# Tuning a nanobody against Noc_3000

The target is UPF0235 protein Noc_3000 from Nitrosococcus oceani: MAVRWYCWQQEALIIQIRLQPRAKGDEVIGPHGDRLKIRITAPPVEGKANTHLLRFLAKTFQVSRNQVYLLSGATSRDKRVRIEKPTKLLPGITPPIRKTVR

The starting nanobody, numbered sequentially along its chain: QVQLVESGGGLVQPGGSLRLSCAASGFTFKDHYMNWVRQPPGKGLEWVSDISALWGVKTYADSVEGRFTIIRDNDKKMVYLQMTSLKTEDTAVYYCARGPSGPYVNIRDWYFDYEGQGTQVTVSS

Backbone model:
């Protein structure tokens, strides 16, 4: 079926995440239903886990930290994040302009 | 010498089903996104679906969502397109196409290319 763990709003990428804090390393595990599972080393103290996640995503998508926003889930492991104009894409994400044939 | 060979097209009635096949060779198949694209009569190419190398994430054009399923078999180096609830507007030559390789892809380097003659699907009205 269609991918439901991400969508595009113009040039912005919206991702639904299931976060696992207190892991041994930062890692994108992969899609699970309508969420992308991500493990991070930060403890499950909400401010620290959120800050760590947004920084990790900025590195992963090769954008500045100010291009990454937590849309929902500040106190939940189920989060929605917006990434503006990503330059690198995770496996499984297809760009919104894929109709163009090279 | 990349080779992509499509087959399985034919004449079907509206509401019918058809399964397209694509045999791939000449590249490291398991590392690439694979795509289906189509060319309706008298029109340009239209992207239909892709499937990622890592995690097998499937993406579809809005016009085929819920009716078509893309499938890959890395051992056989095959891509399939299972089509159901076919409509007359699905009439086209269908091509499979190779997309970018790697787990992570720079968005500016996104592409797909096709090599084969395609396979004709005709949905009678």
């Amino acid at each position: 079926m269609a991918v439901r763990w991400y969508c595009w709003q113009q040039e912005a990428l919206i991702i639904q995440i299931r976060l696992q804090p207190r892991a041994k390393g930062d890692e994108v595990i992969g899609p699970h239903g309508d969420r992308l599972k991500i493990r991070i080393t930060a403890p499950p103290v909400e401010g620290k886990a959120n800050t760590h996640l947004l920084r990790f995503l900025a590195k992963t998508f090769q954008v500045s930290r100010n291009q990454v926003y937590l849309l929902s889930g500040a106190t939940s492991r189920d989060k929605r994040v917006r990434i503006e104009k990503p330059t690198k894409l995770l496996p499984g994400i297809t760009p919104p302009i894929r109709k163009t044939v090279r | 010498q990349v080779q992509l060979v499509e087959s399985g097209g034919g004449l079907v009635q509206p509401g019918g089903s058809l399964r397209l096949s694509c045999a791939a060779s000449g590249f490291t198949f398991k590392d690439h996104y694979m795509n289906w694209v189509r060319q309706p009569p008298g029109k340009g190419l239209e992207w239909v679906s892709d499937i990622s190398a890592l995690w097998g994430v499937k993406t579809y054009a809005d016009s085929v969502e819920g009716r078509f399923t893309i499938i890959r078999d890395n051992d056989k180096k095959m891509v399939y397109l299972q089509m159901t609830s076919l409509k007359t507007e699905d009439t086209a030559v269908y091509y499979c196409a190779r997309g970018p390789s790697g787990p992570y892809v720079n968005i500016r380097d996104w592409y797909f290319d096709y090599e084969g003659q395609g396979t004709q699907v005709t949905v009678s009205s």

The site is mostly loop, running along target T87 to R102, with additional patches near the target's N-terminus and at its V28 to P31. Every structure and binding outcome here is a computer prediction, not a measurement. Each mutant is compared with the baseline, the best design so far.

## W110Y

Binder W110 rests against target T94 and P95. Can tyrosine's smaller ring do the same job?

Result: The mutant is predicted to bind more weakly, so the baseline stays. Y110 keeps target P95 but loses T94, suggesting that it covers too little of the loop.

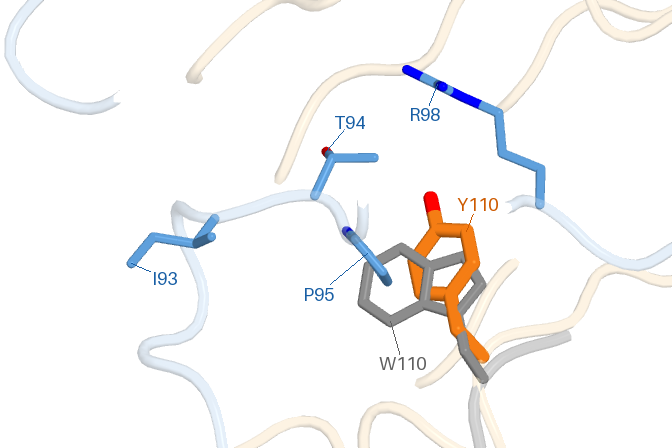
W110Y beside target I93, T94, P95 and R98, with the old side chain gray, the new one orange and target residues blue. These views use one predicted model apiece and draw its polar contacts as dashes; the text follows the consensus of the predictions, so the two can differ.

## N106L

Binder N106 only grazes target T87 and K88. What does a hydrophobic leucine do here?

Result: Predicted binding is about the same, and the baseline stands. L106 packs against target K88, but binder I107 loses packing on target T87 and P95, possibly offsetting the gain.

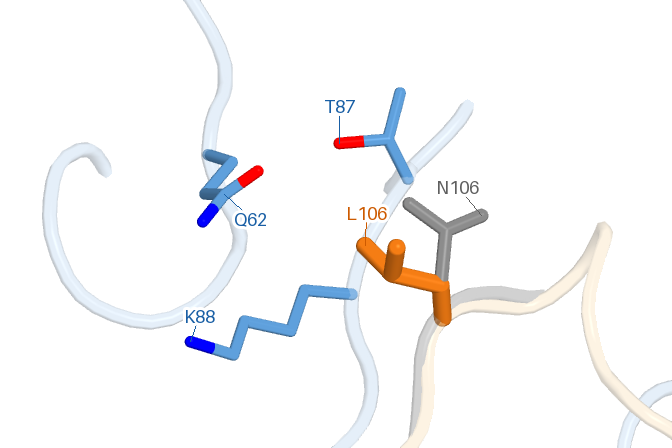
N106L with target Q62, T87 and K88.

## L54F and Y111Q

Binder L54 touches target P91, while binder Y111 lies against target R102. What if the first gains a ring and the second loses one?

Result: The pair is computed to be neutral and is not kept. Both new side chains retain the old partners, so these contacts may tolerate varied chemistry.

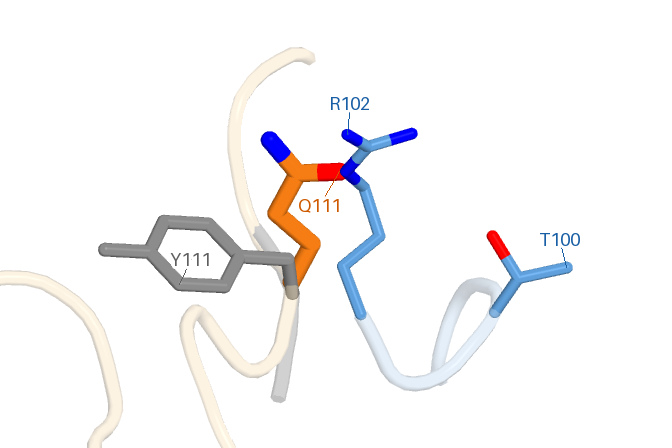
Y111Q with target T100 and R102.

## T59W and V105Y

Binder T59 skims target V3, Y6, G92, T94 and R98, and binder V105 shares a backbone hydrogen bond with target L89. How do large aromatics fare at both positions?

Result: This mutant is expected to be a far weaker binder and is dropped. It has no reliable pose. Crowding is plausible, but neither replacement can be blamed individually.

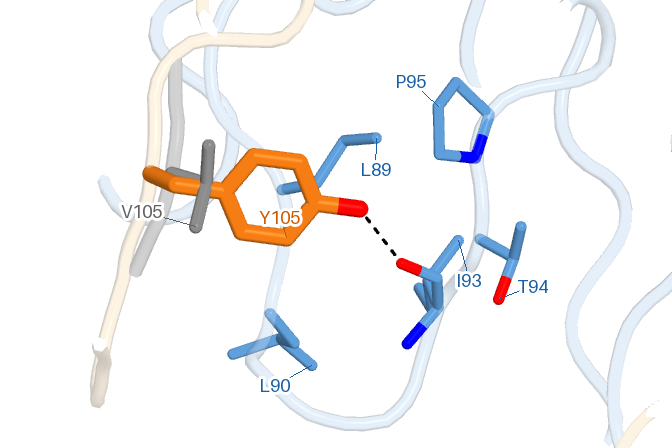
V105Y with target L89, L90, I93, T94 and P95.

## W110G

Glycine removes the binder side chain that covers target T94 and P95. How does the interface respond?

Result: The replacement is expected to hurt greatly, so W110 stays. The nanobody can no longer be placed with confidence. Lost packing and a more flexible loop could both contribute.

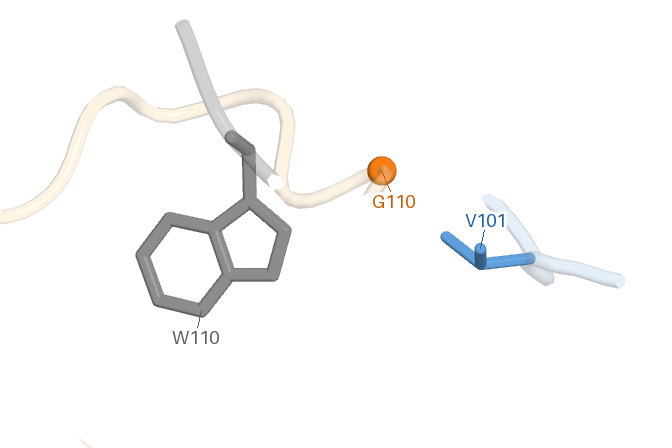
W110G near target V101, with the old binder laid onto the new pose.

## L54Y and V105I

Binder L54 meets target P91, and binder V105 pairs with the backbone of target L89. What comes of enlarging both?

Result: The combination is computed to be unfavorable and is set aside. Both contacts survive, and binder D50 gains a salt bridge to target K99, but packing on target W5, T94 and K88 diminishes. The added bulk may shift neighboring residues, though the cause is not isolated.

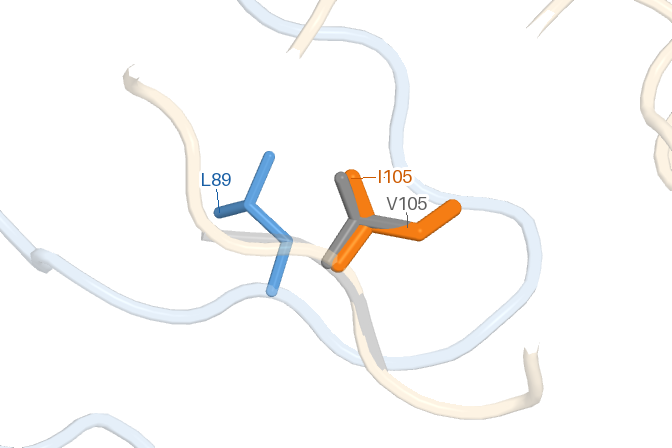
V105I with target L89.

## Y33L and V57Y

Binder Y33 hydrogen-bonds to the backbone of target G92 and I93, while binder V57 sits against target V3, W5 and G92. What happens with leucine at 33 and tyrosine at 57?

Result: The mutant is predicted to bind far more weakly and is discarded. No dependable pose emerges. Leucine cannot make the tyrosine hydroxyl's hydrogen bonds, and Y57 may be too large, so either could be responsible.

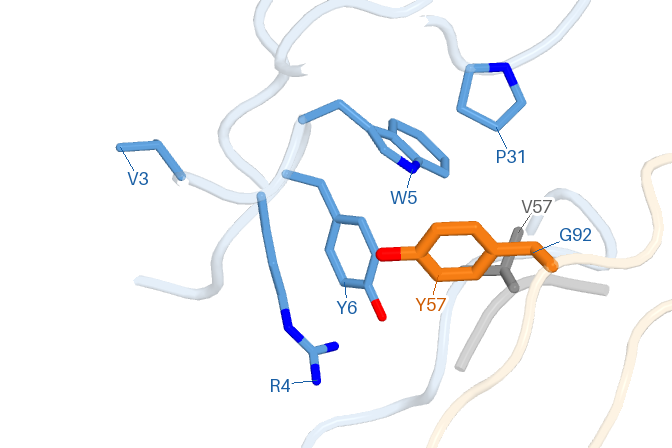
V57Y with target V3, R4, W5, Y6, P31 and G92.

## N106S

Binder N106 lies at the fringe of target T87 and K88. Does a smaller polar residue change anything?

Result: Little difference in binding is predicted, and the baseline remains. Serine makes equally faint contact, which probably explains the indifference.

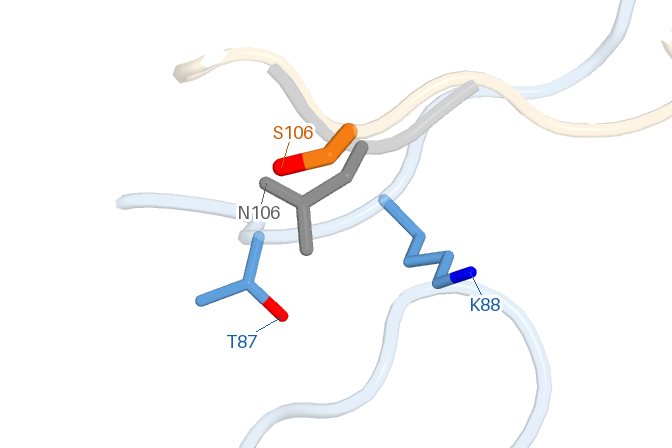
N106S with target T87 and K88.

## W110Q

Binder W110 presents a broad ring system to target T94 and P95. Can flexible, polar glutamine substitute?

Result: The change is computed to be strongly unfavorable and is rejected. The pose becomes uncertain. Alongside the tyrosine and glycine mutants, this suggests that the position needs a large aromatic surface.

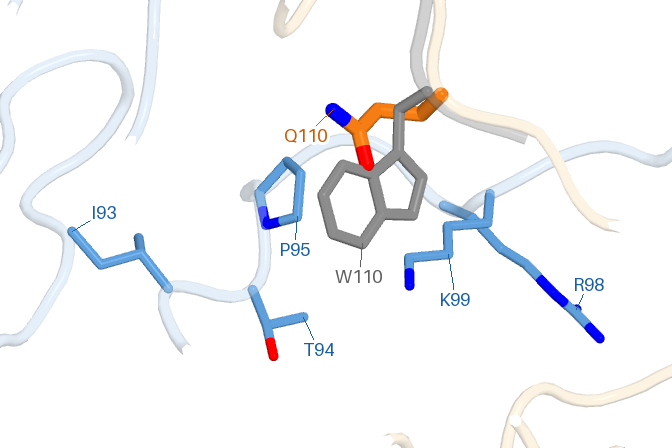
W110Q with target I93, T94, P95, R98 and K99.

## N106D and F112V

Binder N106 brushes target T87 and K88, and binder F112 leans on target T100. What do a negative charge and a smaller hydrophobic residue do together?

Result: The mutant is predicted to bind more tightly and becomes the baseline. V112 forms a backbone hydrogen bond with target R102, while D106 remains peripheral. Valine favors extended backbones, which may aid pairing, and aspartate may attract target K88. Their contributions cannot be separated.

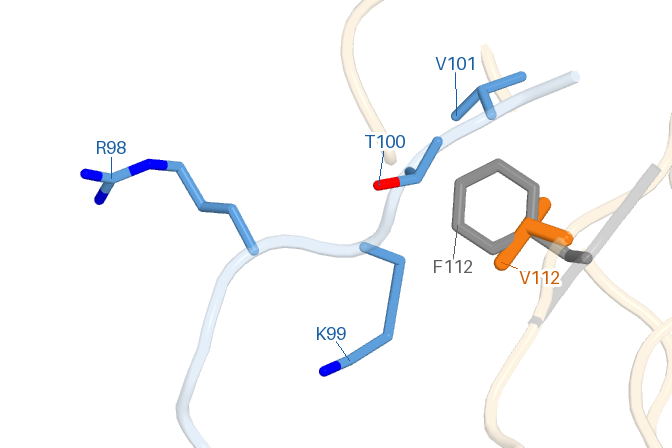
F112V with target R98, K99, T100 and V101.

## G56N

Binder G56 has no consistent contact with the target. Does giving it a side chain matter?

Result: Asparagine is expected to help slightly and is carried forward. It has no steady partner on the target either, so contacts do not explain the gain.

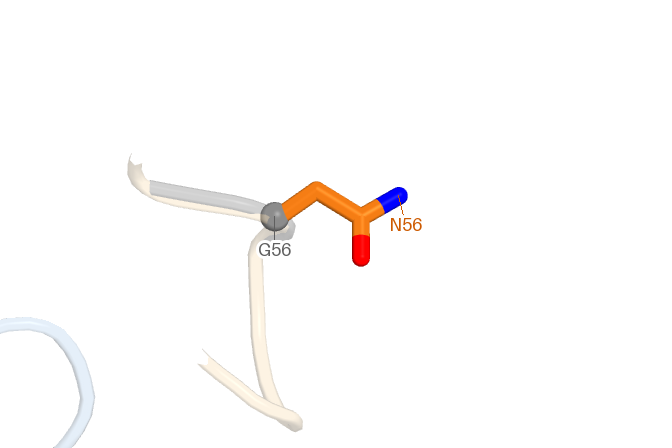
G56N, with no target residue close enough to be drawn.

## I107M and D113E

Binder I107 bonds to the backbone of target T87 and nestles against target T87, L89 and P95. Binder D113 just reaches target R102. What does lengthening both achieve?

Result: Expected binding is essentially unchanged, and neither replacement is kept. M107 adds target W8 and P96, while E113 grazes target V101. Binder D50 and W110 lose packing on target T94, perhaps cancelling the extra reach.

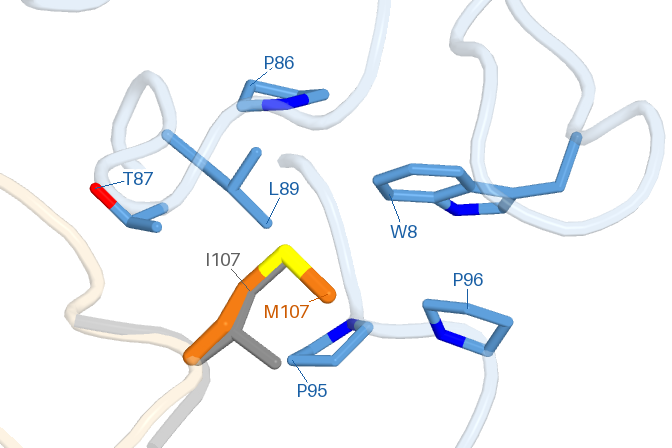
I107M with target W8, P86, T87, L89, P95 and P96.

## I107N and W110D

Between them, binder I107 and W110 cover target T87, L89, T94 and P95. How does this patch receive asparagine and aspartate?

Result: The mutant is expected to be a much weaker binder, leaving the baseline in place. There is no trustworthy pose. Polar groups probably suit the leucine and proline surface poorly, although losing W110 alone could account for the drop.

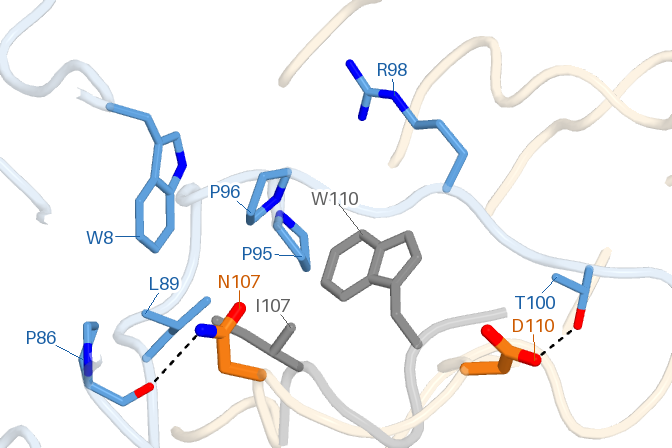
I107N and W110D with target W8, P86, L89, P95, P96, R98 and T100.

## P103L

Binder P103 makes only glancing contact with target L89, L90 and P91. What follows when leucine replaces its rigid ring?

Result: The replacement is computed to be favorable and joins the baseline. L103 packs against target P91. Binder W110 gains packing on target L89 and a backbone hydrogen bond with target K99, and binder E65 forms a salt bridge with target R4. Leucine reaches farther, and removing proline may let the loop settle differently.

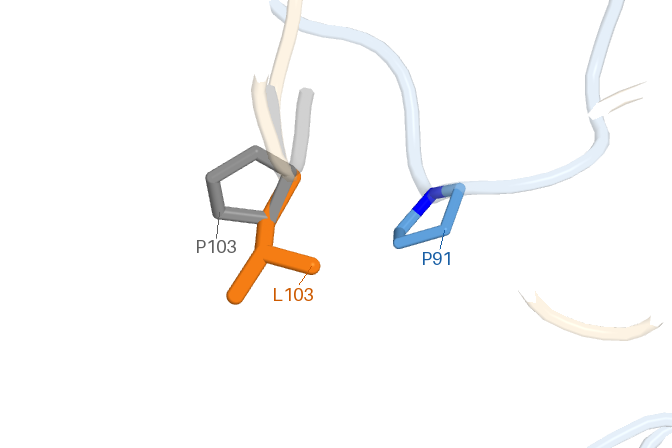
P103L with target P91.

## The final design

The best design carries G56N, P103L, N106D and F112V: QVQLVESGGGLVQPGGSLRLSCAASGFTFKDHYMNWVRQPPGKGLEWVSDISALWNVKTYADSVEGRFTIIRDNDKKMVYLQMTSLKTEDTAVYYCARGPSGLYVDIRDWYVDYEGQGTQVTVSS

It is predicted to bind far more tightly than the starting nanobody, with a confidently modelled interface.

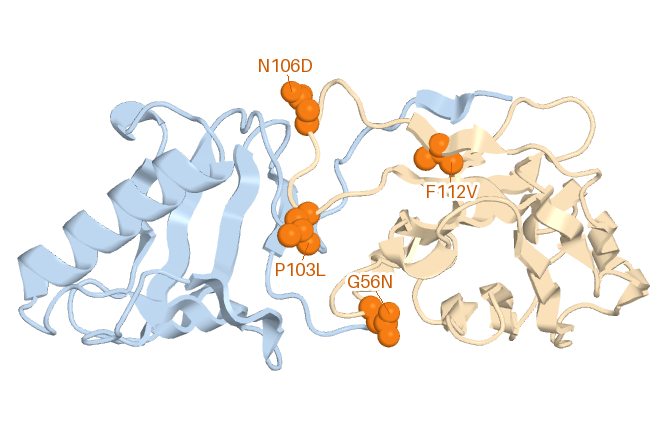
The final complex, with the target pale blue, the binder pale orange and the changed side chains as orange spheres.

## What this target wants

The predictions favor hydrophobic cover for the target's L89 to P95 loop. The clearest preference is tryptophan at binder position 110, where tyrosine falls short and glycine or glutamine fares far worse. Leucine at binder position 103 suits target P91, and position 107 appears to accept isoleucine or methionine.

Hydrogen bonds to the target's backbone frame this packing. In the final model, binder Y33 holds target G92 and I93, binder V105 and I107 pair with target L89 and T87, and binder W110, V112, Y114 and G116 line the target's tail from K99 to R102. Binder V112 and D106 are favored as a pair, and N56 slightly, while position 106 also tolerates leucine or serine.

The predictions argue against shrinking binder W110 or making it polar, and against the bulkier pairs T59W with V105Y and L54Y with V105I. They also disfavor Y33L with V57Y. Extra contacts at one position do not guarantee tighter predicted binding, so check what the neighbors lose.